The target was a bacterial phage tail fibre protein N-terminal domain-containing protein.

Target sequence: MAEAITVKGYRKRLAAAMAGGAPLKKVKFMAFGDGGHNADLTAKPPSDEQEALNHEVLRKVLTAVAQEDLFSVTGRGLLESNELIGLRISEAALLDEDGKMIGLKNFAPKVKESDERYEISIKLRF

Starting binder: QSLRDRDEDPDNVRLEFWTDDDGRPMVDVYWFDKPNGDPRKDPVIRIYRPFVEGDDPLAPYRYRL

Predicted starting complex, target first:
Amino acid sequence: MAEAITVKGYRKRLAAAMAGGAPLKKVKFMAFGDGGHNADLTAKPPSDEQEALNHEVLRKVLTAVAQEDLFSVTGRGLLESNELIGLRISEAALLDEDGKMIGLKNFAPKVKESDERYEISIKLRF
Amino acid sequence: QSLRDRDEDPDNVRLEFWTDDDGRPMVDVYWFDKPNGDPRKDPVIRIYRPFVEGDDPLAPYRYRL
């Protein structure tokens, strides 16, 4: 199924909110990075201990947020033709309104070309 | 960076061809995390780009990293 994972930091915030702590924040941003791959250009395994991408290069407001079933959320982020040209994009994350990571996905890098727009979809399961 | 050319098409990529408002041929490349993905259900990287007749739109995705 999906390679994306929800991180422990978010699960801790969820538990704290259920116990009467600060309320959860909505998902809002996608972060993009070129640090999600190994030197041999295979995708790194993601770690649920992560609080940040390995090398974030851009952060944007999500173009769409959807709940396709009761136990998931899907966020979509768009890289325009003029963004991140020449980078090997290999990691992306969903962030809340405070910029804290909810989950992430690593993937094999693709060098972004100037005539390409990337729409990256991340589905996190809870 | 990718491996040299491979004999087989990747099973985690779907192509959709279309024509934009100016008559320009376009290809959408859907890159899934799993074989035979459904873009309505499964997470995907969707790449929008012009398509040049005679090109092999799968070539960039046959290479391993």

All structures and binding outcomes here were computed by a prediction model, and none was measured in the lab.

The first mutant carried L65R, at the binder's tail, where leucine had rested against target L41. Predicted binding was about the same, so the starting design stayed. The arginine found no lasting partner, and binder V44 lost a backbone hydrogen bond to target S121 while gaining contact with target F107. The leucine seemed dispensable.

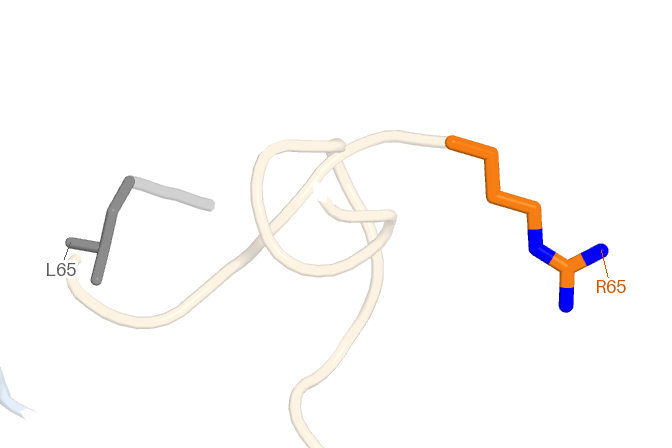
L65R, with the old binder overlaid on the new pose; close-ups show old side chains in gray, new ones in orange and any target residues in blue. These views use one predicted model apiece and draw its polar contacts as dashes; some don't hold up in repeat predictions, and the text doesn't count them.

Next came two loop changes, D33K and L65F. D33 had touched target E3 and formed a salt bridge with target K105, while L65 lay against target L41. The pair was predicted to impair binding and was dropped. This binder could not be placed reliably, so repulsion between the new lysine and target K105 is only a guess.

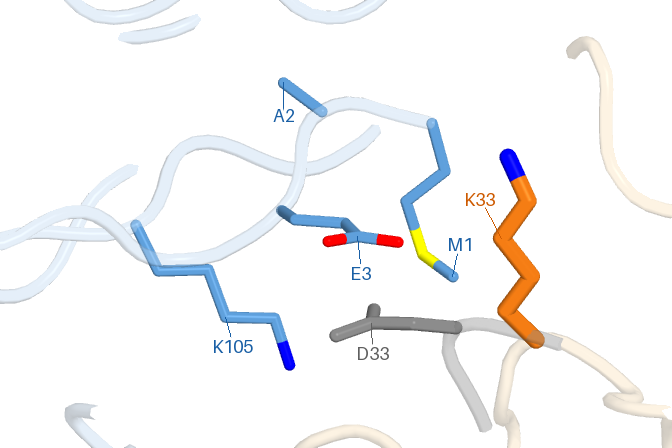
D33K beside target M1, A2, E3 and K105.

R40D reversed the charge of a loop residue that had grazed target E68. Expected binding hardly moved, and the change was not kept. The aspartate made no stable contact, and the binder shifted, losing the salt bridge from its R46 to target E119 at little apparent cost.

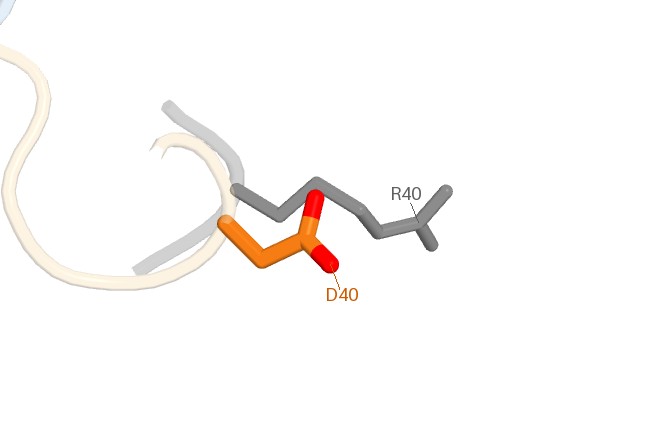
R40D, with the old binder overlaid on the new pose.

K41T shortened the neighbouring loop residue, which had also brushed target E68. Predicted binding stayed level, and lysine was retained. Threonine only skimmed target E68 and K123, suggesting that this side chain mattered little.

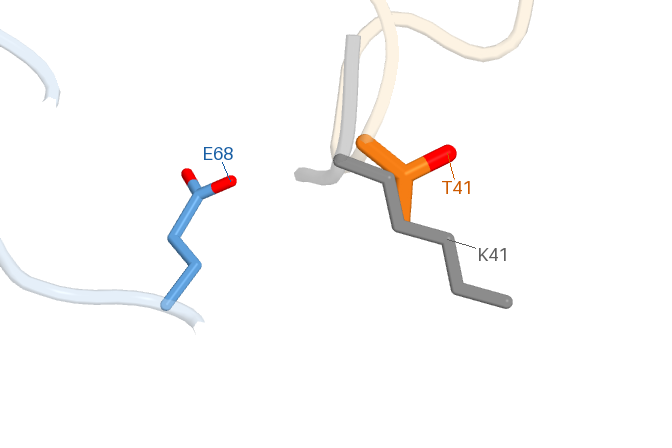
K41T near target E68.

V44Y and Y48M both altered the binder's third strand, which paired with a target strand. V44 had made a backbone hydrogen bond with target S121. Y48 had made one with target R117, packed against it and hydrogen-bonded to target E119. This mutant was expected to be a much stronger binder and became the best design so far.

Both backbone bonds survived. Y44 now reached target M1, K105 and F107 and hydrogen-bonded to target K110, while M48 still lay along target R117. The larger ring may have covered more surface, and flexible methionine may have suited arginine's long side chain, but neither change was tested alone.

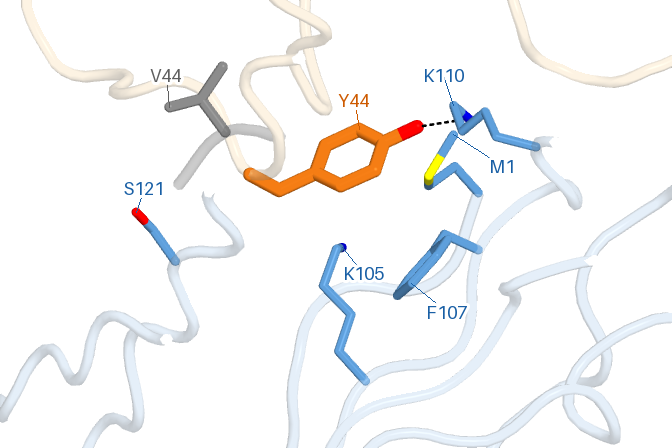
V44Y among target M1, K105, F107, K110 and S121.

Y63L replaced a loop tyrosine that had leaned on target L41 and V111. It was predicted to leave binding much as it was and was set aside. Leucine sat against target P109 and V111, apparently trading one greasy contact for another.

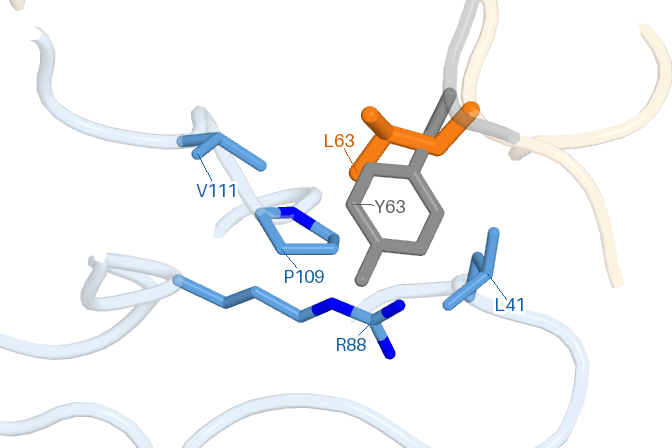
Y63L with target L41, R88, P109 and V111.

R6F was paired with M48Y. R6, in the first helix, had lightly touched target L41, T42 and A108, and M48 had lain against target R117. The pair was predicted to impair binding greatly and was discarded. F6 had no steady partner and binder E8 lost contact with target A108, while Y48 kept methionine's contacts. These small differences do not explain so large a drop or show which change caused it.

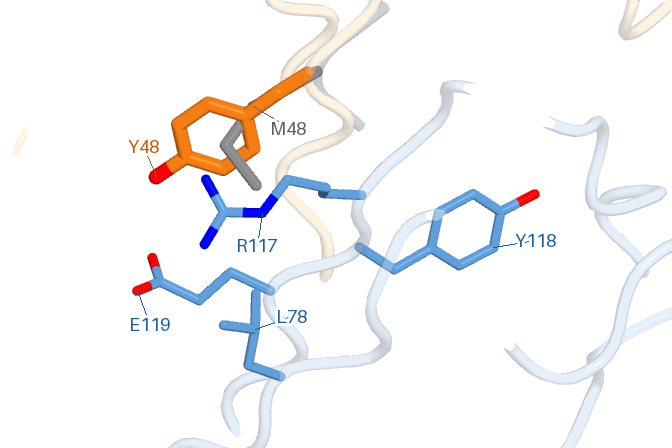
M48Y with target L78, R117, Y118 and E119.

Another mutant combined R24K and I47F. R24, on the second strand, had just reached target D115, while I47, on the third, nestled against target K110, E116 and Y118. It was expected to be a much weaker binder and was not kept. K24 held no contact. F47 kept the same neighbours, but binder Y44 lost its hydrogen bond to target K110 and binder E8 left target A108. The bulkier ring may have disturbed this patch, though R24K could share the blame.

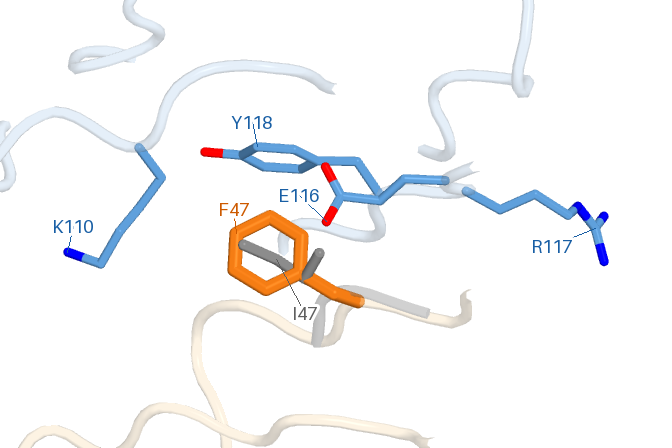
I47F against target K110, E116, R117 and Y118.

R46E and R49I replaced two arginines on the third strand. R46 had formed a backbone hydrogen bond and a salt bridge with target E119, and R49 had packed against target E116. Together they were predicted to impair binding severely, so both arginines stayed. I49 preserved the packing and E46 the backbone bond, but E46 put a negative charge beside target E119, and binder Y44 switched partners. Repulsion is a plausible cause, although it was not isolated.

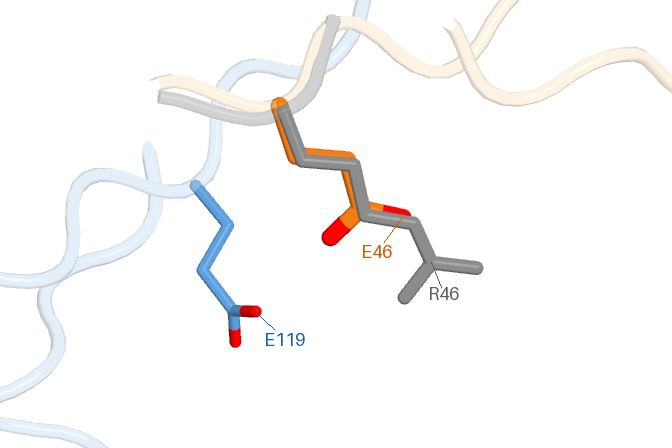
R46E next to target E119.

L65R was then tried on the design carrying Y44 and M48, where the leucine only brushed target L41. It was predicted to improve binding and joined the best design so far. R65 again had no stable partner, but binder P43 regained target K123, and binder Y44 left target K105, F107 and K110 to hydrogen-bond with target R76 and E119. The benefit may have been indirect, and it depended on the surrounding sequence.

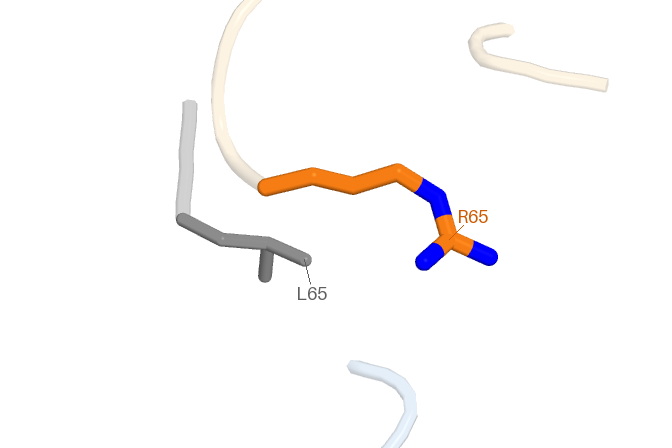
L65R in the Y44 and M48 background, with the old binder overlaid on the new pose.

D7G removed a loop side chain that had packed against target A108 and hydrogen-bonded to its backbone. The mutant was expected to be a stronger binder and was carried forward. Glycine merely grazed target M1 and T42, but binder R65 now settled on target V111. Glycine's small size or flexibility may have let nearby parts of the binder fit better.

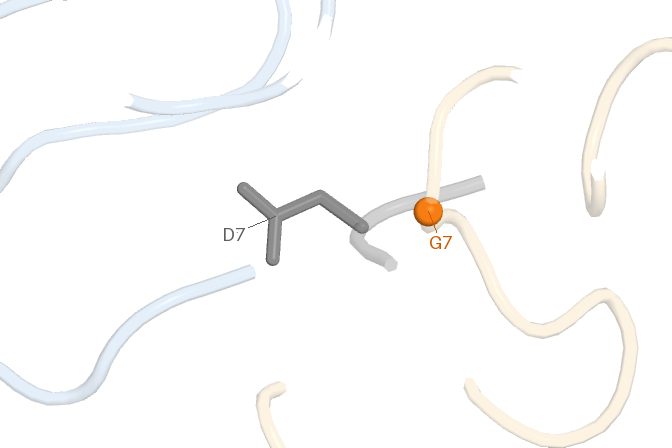
D7G, with the old binder overlaid on the new pose.

F32W enlarged a loop residue that had been in faint contact with target M1. It was predicted to impair binding and was rejected. Tryptophan found no lasting hold on the target, and the contacts offer little further explanation.

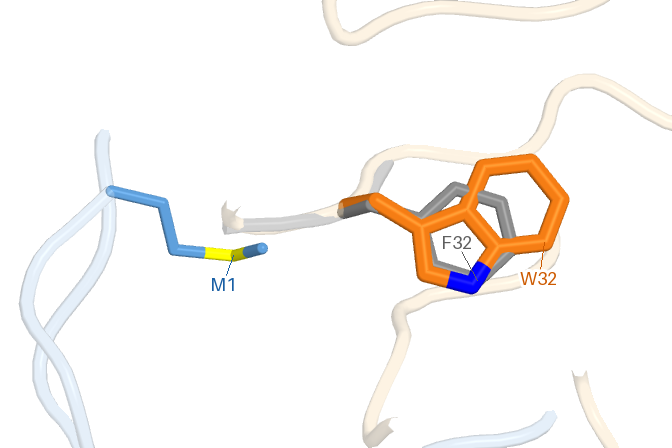
F32W near target M1.

R6Y and W31F came together. R6 had by now been hydrogen-bonding to the backbone of target P109, and W31, on the second strand, rested on target K110. The mutant was expected to be a weaker binder and was dropped. Y6 touched target T42 instead, F31 stayed on target K110, and binder K41 and P43 let go of target K123. Either the lost hydrogen bonds or the smaller ring at 31 could have contributed.

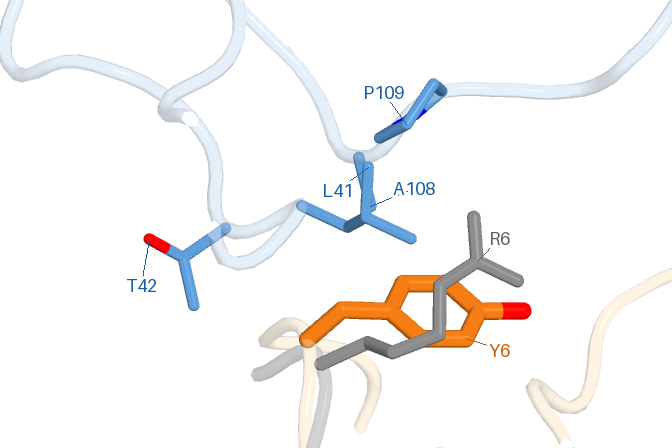
R6Y with target L41, T42, A108 and P109.

D33M replaced the aspartate that formed a salt bridge with target K105. Predicted binding was essentially unchanged, so aspartate remained. Methionine lay against target M1, A2 and E3, and that packing perhaps made up for the missing charge pair.

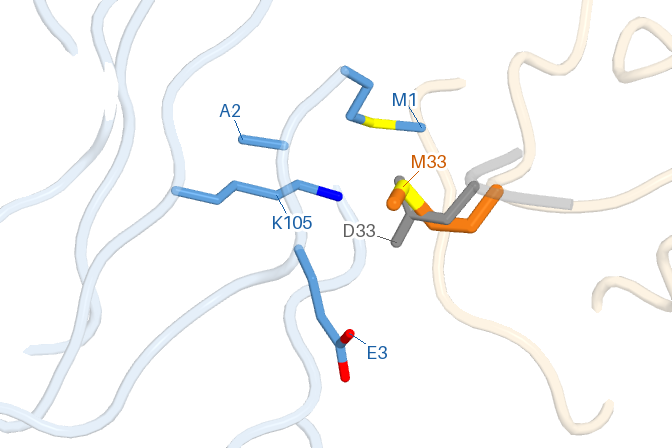
D33M beside target M1, A2, E3 and K105.

D5E lengthened a helix residue that had skimmed target T42. The mutant was expected to bind about as well and was not adopted. Glutamate made the same glancing contact, as might suit a conservative swap at the interface's edge.

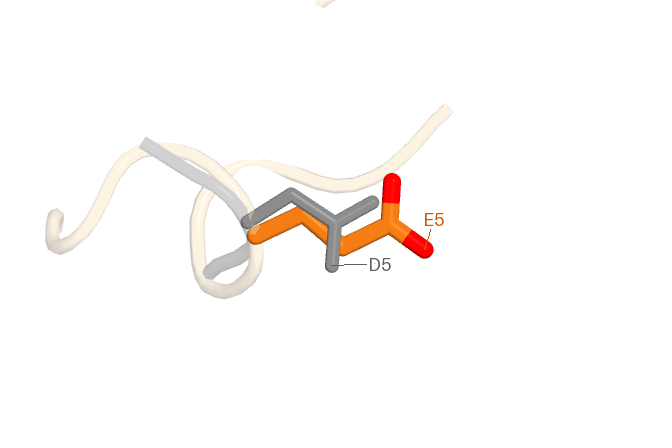
A close-up of D5E.

G7Y put a large ring where glycine had grazed target M1 and T42. It was predicted to impair binding, and glycine stayed. Tyrosine packed against target L41, but binder R65 lost both its contact with target V111 and a salt bridge to target E113. Together with D7G, this suggests that a side chain at 7 hindered the seating of the binder's tail.

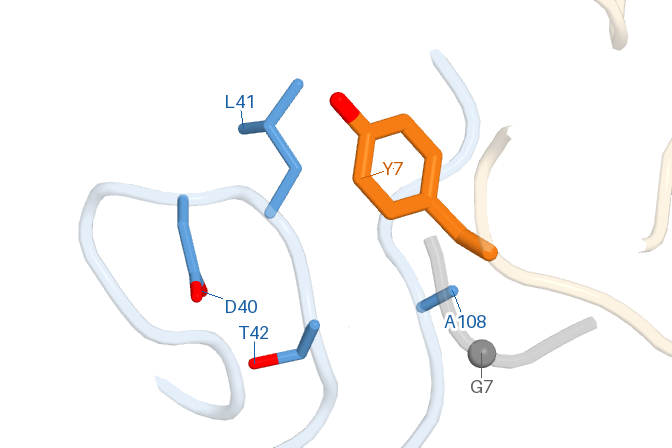
G7Y with target D40, L41, T42 and A108.

I47R placed a charge where isoleucine had sat against target K110, E116 and Y118. The mutant was expected to be a far weaker binder and was discarded. Arginine gained a salt bridge with target E116 and a hydrogen bond to the backbone of target V111, but no longer packed on target K110, and the binder's contacts with target K123 were lost. The new polar bonds probably could not replace a snug hydrophobic fit.

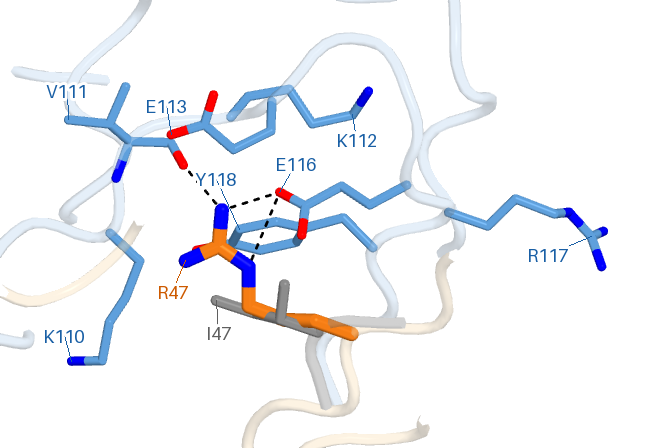
I47R among target K110, V111, E116 and Y118.

E8V and P39D changed two loops. E8 had touched target A108 and formed a salt bridge with target K110, while P39 had only just met target R76. The pair was predicted to impair binding sharply and was not kept. Neither new residue held the target, and binder D42 came close to the like-charged target E68. Losing the salt bridge is a likely factor, though replacing the rigid proline may also have unsettled its loop.

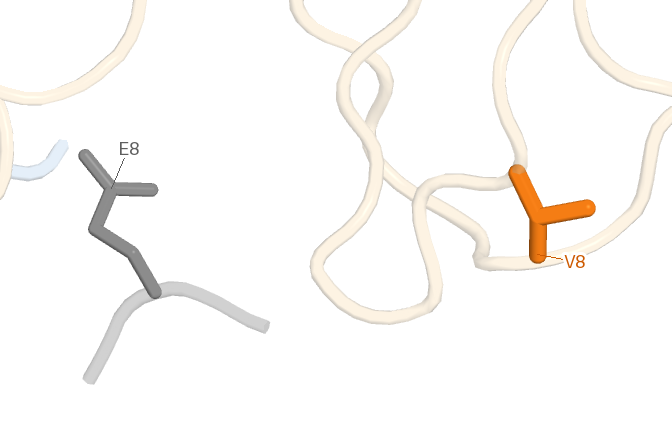
E8V, with the old binder overlaid on the new pose.

The best design overall carried D7G, V44Y, Y48M and L65R. It had a confidently modelled interface and was expected to be a much stronger binder than the start.

Final binder: QSLRDRGEDPDNVRLEFWTDDDGRPMVDVYWFDKPNGDPRKDPYIRIMRPFVEGDDPLAPYRYRR

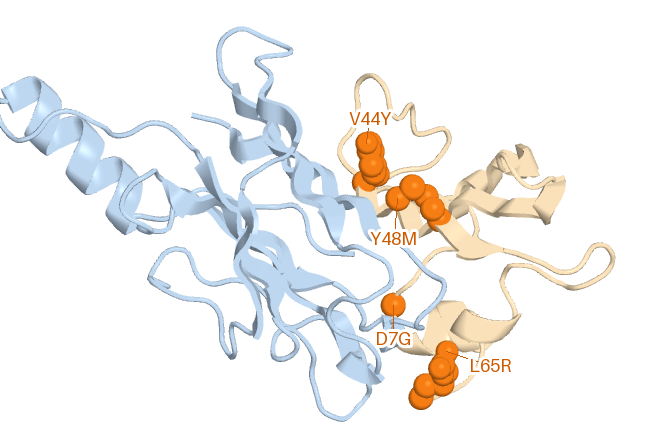
The final complex, with the target in pale blue, the binder in pale orange and side chains that differ from the start as orange spheres.

For this target, the predictions favor a binder strand whose positions 44, 46 and 48 pair backbone to backbone with target S121, E119 and R117. Along it they favor tyrosine at 44 together with methionine at 48, arginine at 46 facing target E119, and a compact hydrophobic residue at 47 against target K110, E116 and Y118. Binder I45, never varied, adds packing on target F107 and I120.

Around that strand, the favored design meets target K110 with an acid at 8 and tryptophan at 31, and has arginines at 6 and 65 with glycine at 7. Positions 5, 33, 40, 41 and 63 each tolerated a substitution. The predictions argue against arginine at 47, tyrosine at 7 and tryptophan at 32. On the less certain evidence of paired changes, they also discourage aromatic rings at 6 and 47, lysine at 33, an acid at 46 and loss of the acid at 8.